Fitting a nanobody to an HTH domain protein

This site on an HTH domain protein poses a mixed chemical problem. Valines and aromatic rings, which gain from being covered, lie among lysines and an aspartate, which are costly to take out of water without a polar partner. A binder has to accommodate both, across strands and loops.

The target sequence: MGSPGRKPTVADEDILAVFRQASDPVLTTQEVSNELEIGHRGTFDRLKKLVEMDDLSMKKVGDTGAVWWYPAALRNKYQS

The starting nanobody: EVQLVESGGGLVQAGGSLRLSCVASGITERVDGAAWYRQPPGNERDWVATILDDLKFYADSVKGRFTVSRDNAKNTLYLQMNSLEPEDTATYYCWDLERLIWGQGTLVTVSS

In silico complex, binder last:
Amino acid sequence: MGSPGRKPTVADEDILAVFRQASDPVLTTQEVSNELEIGHRGTFDRLKKLVEMDDLSMKKVGDTGAVWWYPAALRNKYQS
Amino acid sequence: EVQLVESGGGLVQAGGSLRLSCVASGITERVDGAAWYRQPPGNERDWVATILDDLKFYADSVKGRFTVSRDNAKNTLYLQMNSLEPEDTATYYCWDLERLIWGQGTLVTVSS
């Protein structure tokens, strides 16, 4: 749900498409940001919101990093 | 200084097997997430497999033939490669998802 009277230029579906199209199933925030017209901080915030909505999964790596993946797109690989 | 060192590459005939190792040095913590990539001669680096905790992911071209695993006691990542094909010829790299570093690579050549 976006703010009234303003829409983001990158939709959630555009973000999820990055994961569907990537050959690498697990992406860093920077790798996702490189495919979008959003900076690193904006990308992190959008990815975190998608995790809260159960669309993506994430794991913190080290003190400050995170990696993300889209389980629905990868379901066959998880089952094996 | 953290370094990843791949080993186990070499020349093998099609249908053969190799096990690659990736040893992390300069750290005392285990590597929770790592990936294997490969760069065929004259081509870009392609993703092969990822291990993240207990989750394992494989590129379609290697699924069923390659297995990624981890030995936490040795802080070592493995890539078991079976039923090798000439198309698997590449330099194989280990990538640490946590520290965002690459190893130097190990060459695998599969002859027909």

All structures here were generated by a model, and effects on binding were predicted from them, not measured. Numbering is sequential along each chain, not by an antibody scheme. Each step mutated the working design, the best binder up to that point.

Step 1 tried T50->R/L97->F. T50, in the binder's CDR2 loop, rested on target V26, while L97 in CDR3 grazed target V26, V61 and V67. The variant was predicted to stick far less well than the starting design, and had no reliable docked position. Arginine may have been too large and polar beside a valine, though the two mutations were not separated.

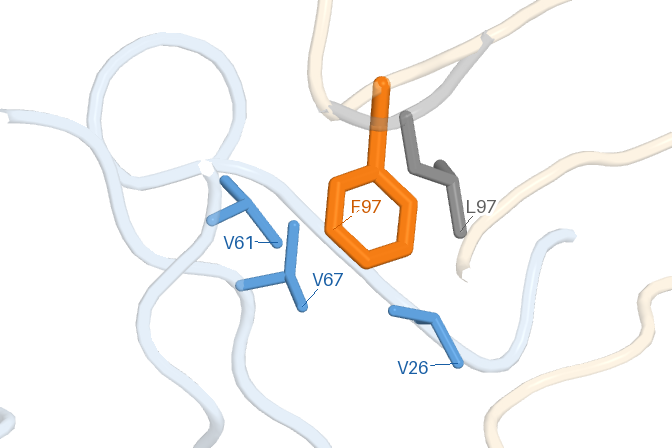
L97->F laid onto the earlier pose near target V26, V61 and V67, with the old side chain gray, the new one orange and target residues blue. Throughout, dashed lines are the polar contacts of just the one model drawn; the text goes by what most predictions agree on, which may be fewer bonds.

Step 2 tried L52->K/L100->G. L52 lay against target K59, V67 and W69, and L100 brushed target T28. In the prediction, this binder badly underperformed the working design. No convincing complex emerged, possibly because a positive charge had replaced a hydrophobic contact beside the target's own lysine.

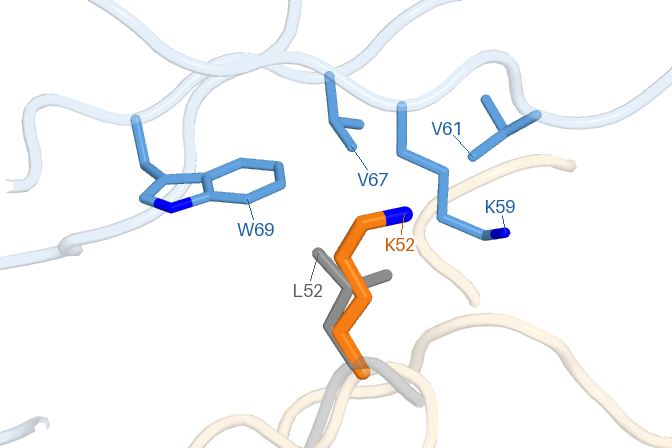
L52->K laid onto the earlier pose, with target K59, V61, V67 and W69.

Step 3, L52->D/L97->I, changed the same leucine at 52 and the one skimming the target's valines. Predicted binding suffered heavily, again without a dependable pose. With either charge faring poorly, position 52 probably needed a nonpolar side chain, although both tests included a second mutation.

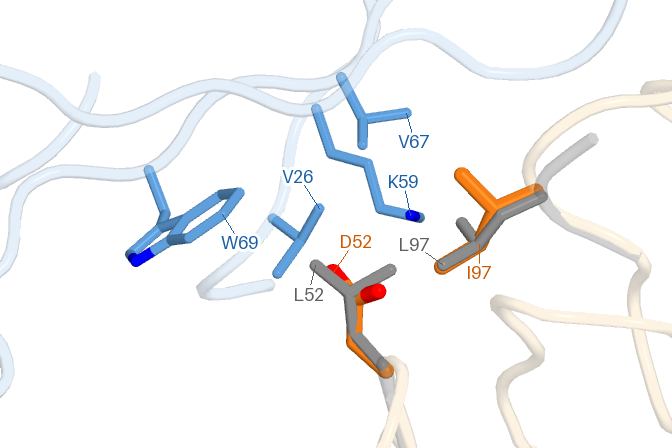
L52->D/L97->I laid onto the earlier pose, with target V26, K59, V67 and W69.

Step 4 made G33->V in CDR1, where glycine had no lasting target contact. This binder was expected to stick better than the working design, and the mutation was kept. V33 met target K59 and V67, probably filling space that glycine left empty. Nearby contacts shifted too: binder L97 settled onto target V67, while binder L55 left target W69.

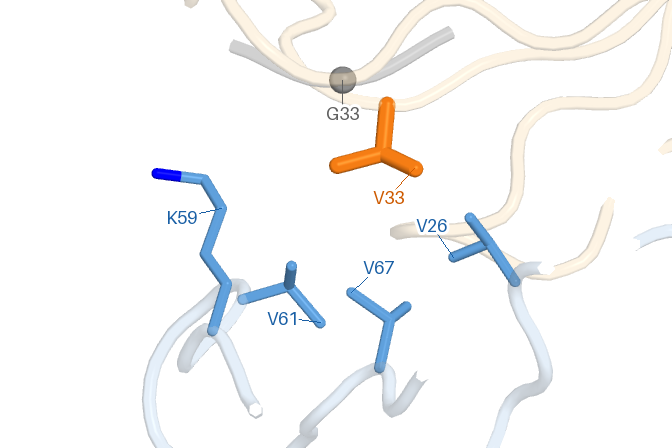
G33->V with target V26, K59, V61 and V67.

Step 5 tried L52->V/L97->F. By then L52 touched target V26 and W69, and L97 touched target V26, T28 and V67. The pair outperformed the working design in the model and was carried forward. V52 added target K59, F97 covered target V26 and V67, and binder V33, L55 and E98 gained target V61, W69 and G62, respectively. Trimming one side chain while enlarging another may have seated the surfaces more evenly. The result also made arginine the likelier problem in step 1.

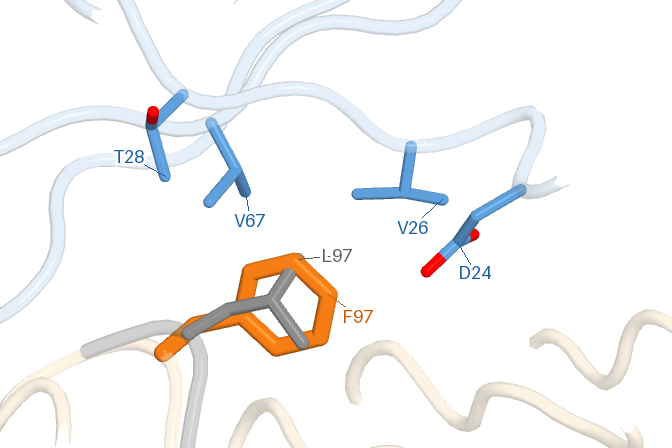
L97->F with target D24, V26, T28 and V67.

Step 6 tried V33->F/F57->I. V33 sat against target K59, V61 and V67, and F57 in CDR2 spanned target P25, V26, W69, L74 and Y78. Computed binding fell sharply, and the binder could not be placed with confidence. Crowding at 33, loss of the broad ring at 57, or both could have been responsible.

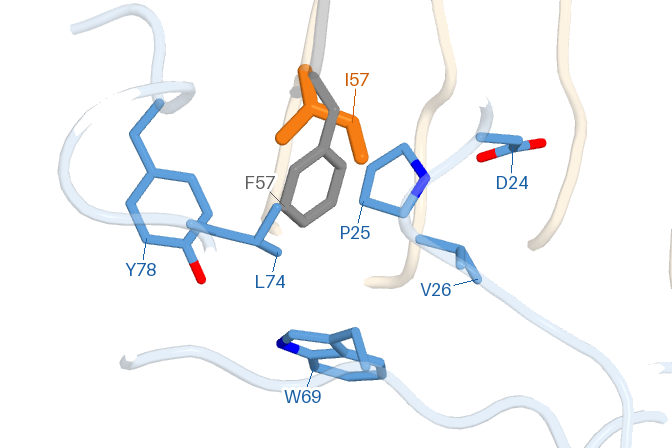
F57->I laid onto the earlier pose, with target P25, V26, W69, L74 and Y78.

Step 7 made V33->I alone, adding one carbon against target K59, V61 and V67. The variant was predicted to hold on far more weakly than the working design, with no reliable pose. The space that accepted valine apparently had little room to spare.

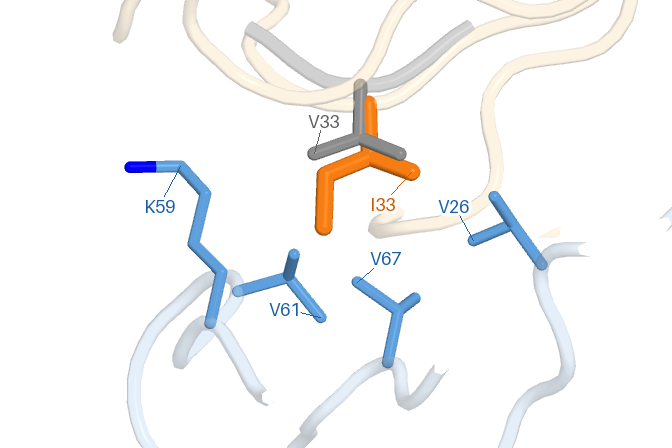
V33->I laid onto the earlier pose, with target V26, K59, V61 and V67.

Step 8 tried L55->P/Y58->S in CDR2, where L55 touched target W69 and Y58 touched target Q79. The modelled binder underperformed the working design. P55 still reached the tryptophan, and S58 formed a backbone hydrogen bond with target K77. Proline restricts the backbone and lacks an amide hydrogen, which may have outweighed the new bond.

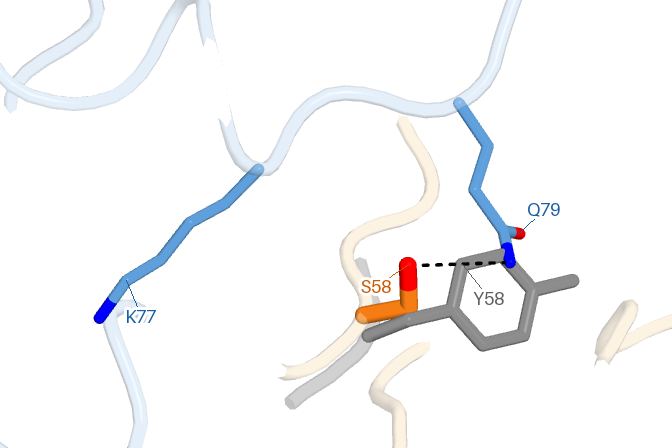
Y58->S with target K77 and Q79.

Step 9 tried D32->Y/F97->I. D32 in CDR1 lay against target K59, and F97 against target V26 and V67. Predicted binding suffered greatly. Y32 found no stable partner, and I97 only skimmed target D24, T28 and V67. Removing an acid beside a lysine and a ring over two valines could both have contributed.

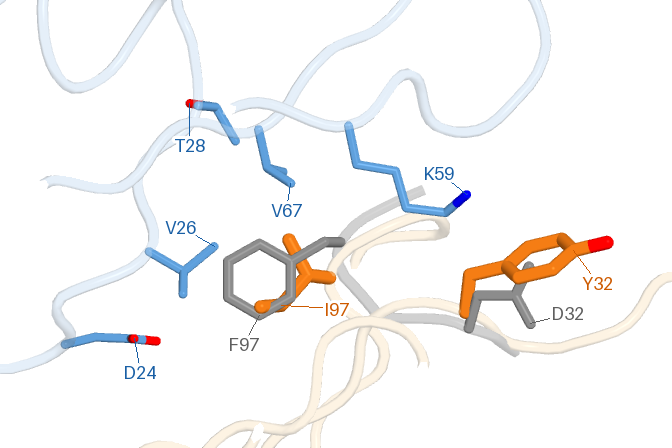
D32->Y/F97->I with target D24, V26, T28, K59 and V67.

Step 10 tried L55->I/Y58->I, at the residues touching target W69 and Q79. This binder was predicted to stick better, and it became the working design. I55 reached target Y78 as well as W69. Binder I58 and K56 made backbone-to-backbone hydrogen bonds with target K77 and Q79, respectively, and binder W47 also met target K77. Isoleucine favors an extended backbone, which may have helped CDR2 line up along this target loop, but neither mutation was tested alone.

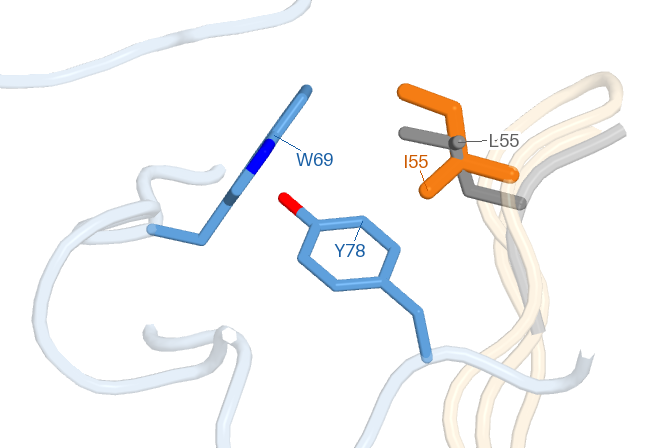
L55->I with target W69 and Y78.

Step 11 made F57->W, enlarging the ring that touched target P25, V26, W69, L74 and Y78. It underperformed the working design in the prediction. Tryptophan kept those partners, but binder D32 lost its salt bridge to target K59, and binder W47 and I55 parted from target K77 and Y78. The extra bulk probably nudged the interface out of alignment.

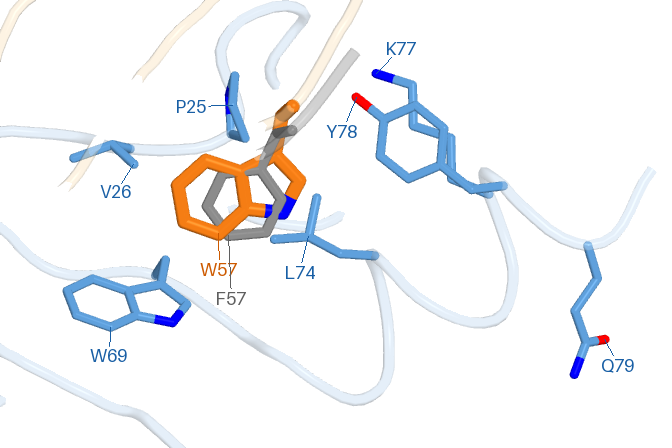
F57->W with target P25, V26, W69, L74 and Y78.

Step 12 tried K56->T/E98->M. K56 lay on target Q79 and bonded to its backbone, while E98 in CDR3 touched target V61 and hydrogen-bonded to the backbone of target G62. Modelled binding weakened. T56 made no steady contact, M98 kept its neighbors without the hydrogen bond, and binder I55 and F57 both lost target Y78. The missing polar links may have been steadying the surrounding packing.

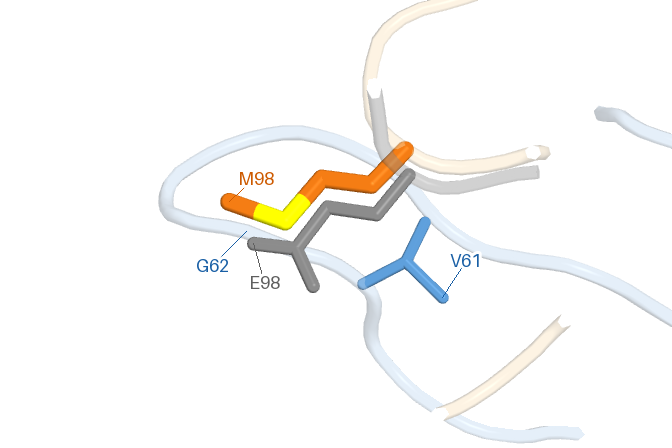
E98->M with target V61 and G62.

Step 13 made F97->L, restoring the original residue over target V26 and V67. The binder was expected to stick less well than the working design. Leucine reached both valines, but binder V33 lost target V61, and binder E98 no longer pressed against target G62. This isolated a benefit of phenylalanine, which perhaps held neighboring residues in place.

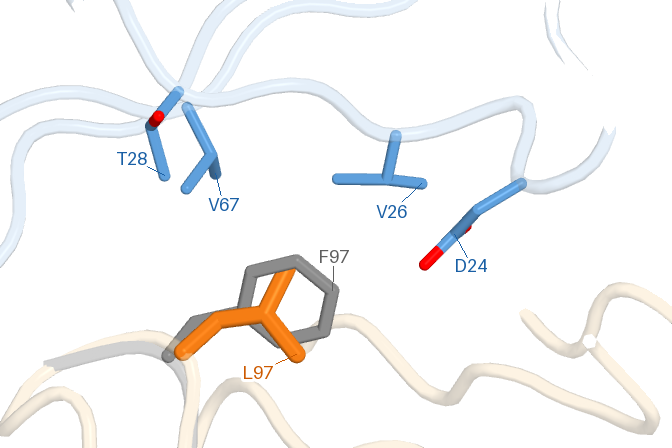
F97->L with target D24, V26, T28 and V67.

Step 14, F97->L/E98->M, replaced the same ring along with the glutamate beside target V61 and G62. The computed complex underperformed the working design. L97 held only target V26, M98 lay on target V61 and G65, and binder D32 and V33 lost target K59. Changes in CDR3 thus seemed to carry over into CDR1.

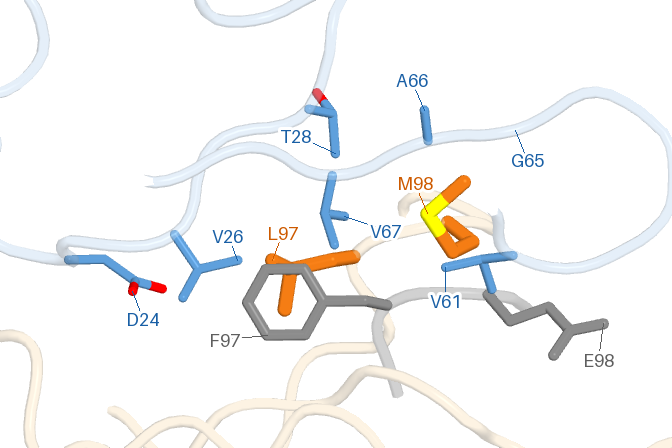
F97->L/E98->M with target V26, V61, G65 and V67.

Step 15 tried K56->T/F57->I, changing the partner of target Q79 and the ring spanning target P25, V26, W69, L74 and Y78. Predicted binding dropped steeply, leaving no trustworthy pose. Both variants carrying I57 ended this way, suggesting that isoleucine could not cover the patch, though each had a second mutation.

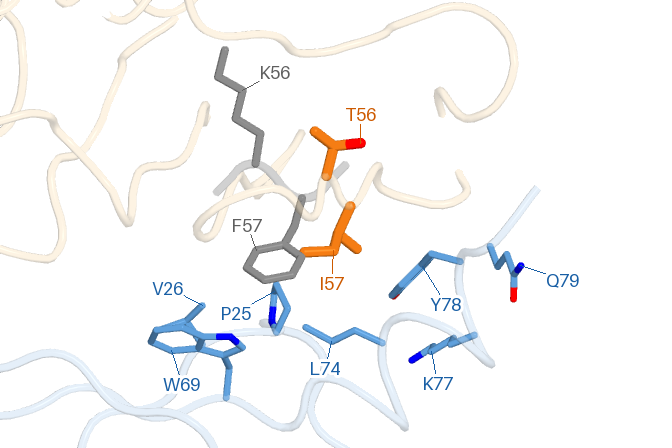
K56->T/F57->I laid onto the earlier pose, with target P25, V26, W69, L74, Y78 and Q79.

Step 16 tried D32->G/I55->R. D32 formed a salt bridge with target K59, and I55 touched target W69 and Y78. The variant was predicted to stick far worse than the working design. Glycine made no lasting contact, and arginine retained only target W69. The lost charge pair and the reduced hydrophobic cover were both plausible costs.

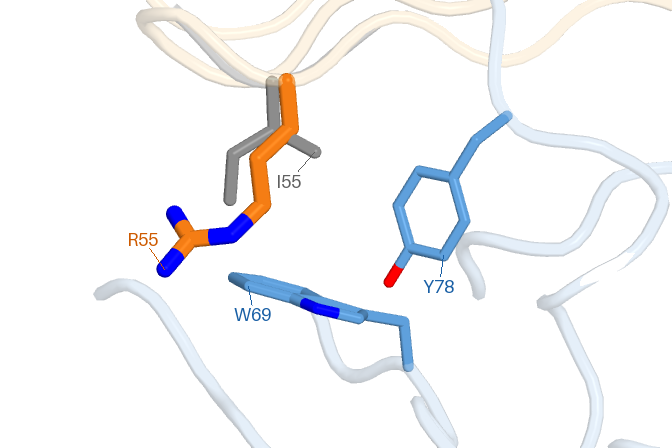
I55->R with target W69 and Y78.

Step 17 tried D53->V/I58->L. D53 in CDR2 also formed a salt bridge with target K59, and I58 bonded to the backbone of target K77. In the model, this binder fell far short of the working design. V53 touched target K59 but could not balance its charge, L58 had no steady contact, and the bond from binder K56 to target Q79 disappeared. Both the charge pairing and the backbone alignment may have mattered.

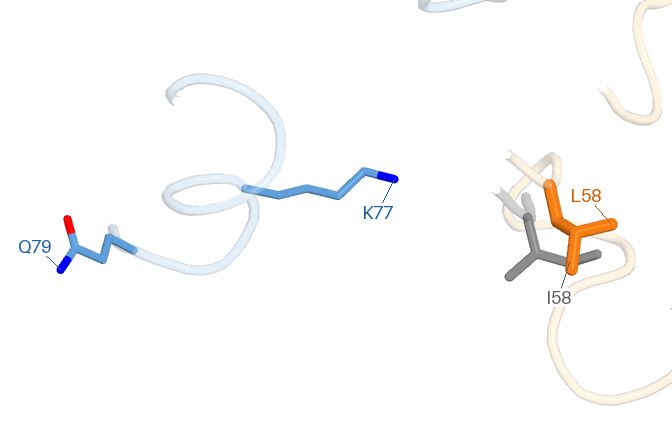
I58->L with target K77 and Q79.

Step 18 tried V52->I/I58->Y. V52 touched target V26, K59 and W69, while I58 paired with target K77. Computed binding suffered severely. I52 kept target V26 and W69 but lost K59, Y58 had no stable partner, and the salt bridge from binder D32 broke. Added bulk at 52 or the lost backbone bond at 58 could have displaced the binder.

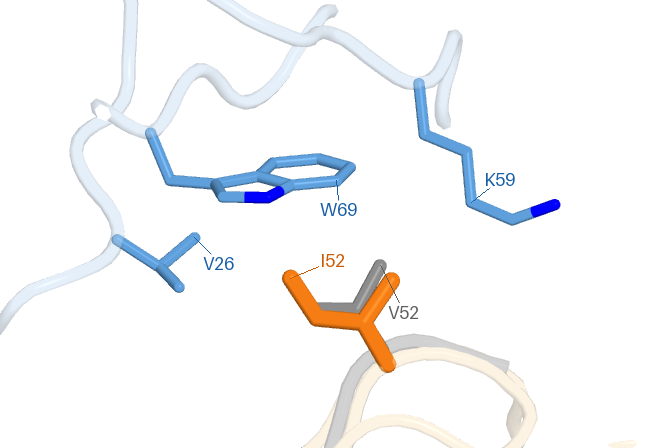
V52->I with target V26, K59 and W69.

The best design overall came from step 10 and carried G33->V/L52->V/L55->I/Y58->I/L97->F. It was predicted to bind far better than the start, with moderate confidence in its modelled interface.

Its sequence: EVQLVESGGGLVQAGGSLRLSCVASGITERVDVAAWYRQPPGNERDWVATIVDDIKFIADSVKGRFTVSRDNAKNTLYLQMNSLEPEDTATYYCWDFERLIWGQGTLVTVSS

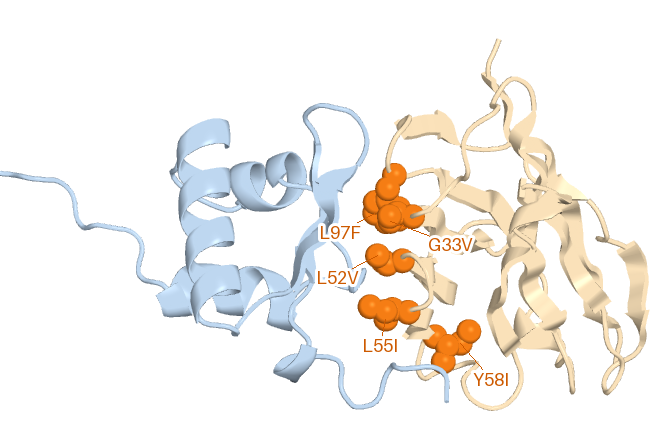
The final complex, with the target pale blue, the binder pale orange and side chains that differ from the start as orange spheres.

For this target, the predictions favored closely sized hydrophobic side chains: valine at binder 33 against target K59, V61 and V67, phenylalanine at 97 over target V26 and V67, and phenylalanine at 57 across the patch around target W69 and Y78. Single mutations supported these choices, whereas binder V52, I55 and I58 were favored only within pairs.

Around that core, the predictions favored aspartates at binder 32 and 53 beside target K59, backbone bonds from binder K56 and I58 to target Q79 and K77, and binder E98 bonding to target G62. The binder's framework took part too, with Y37 and W47 against target D24, though neither was varied. They disfavored extra bulk at binder 33 or 57 and a smaller side chain at 97. On the weaker evidence of paired mutations, they also argued against charges at 50, 52 or 55, proline at 55, and removing the acids at 32, 53 or 98.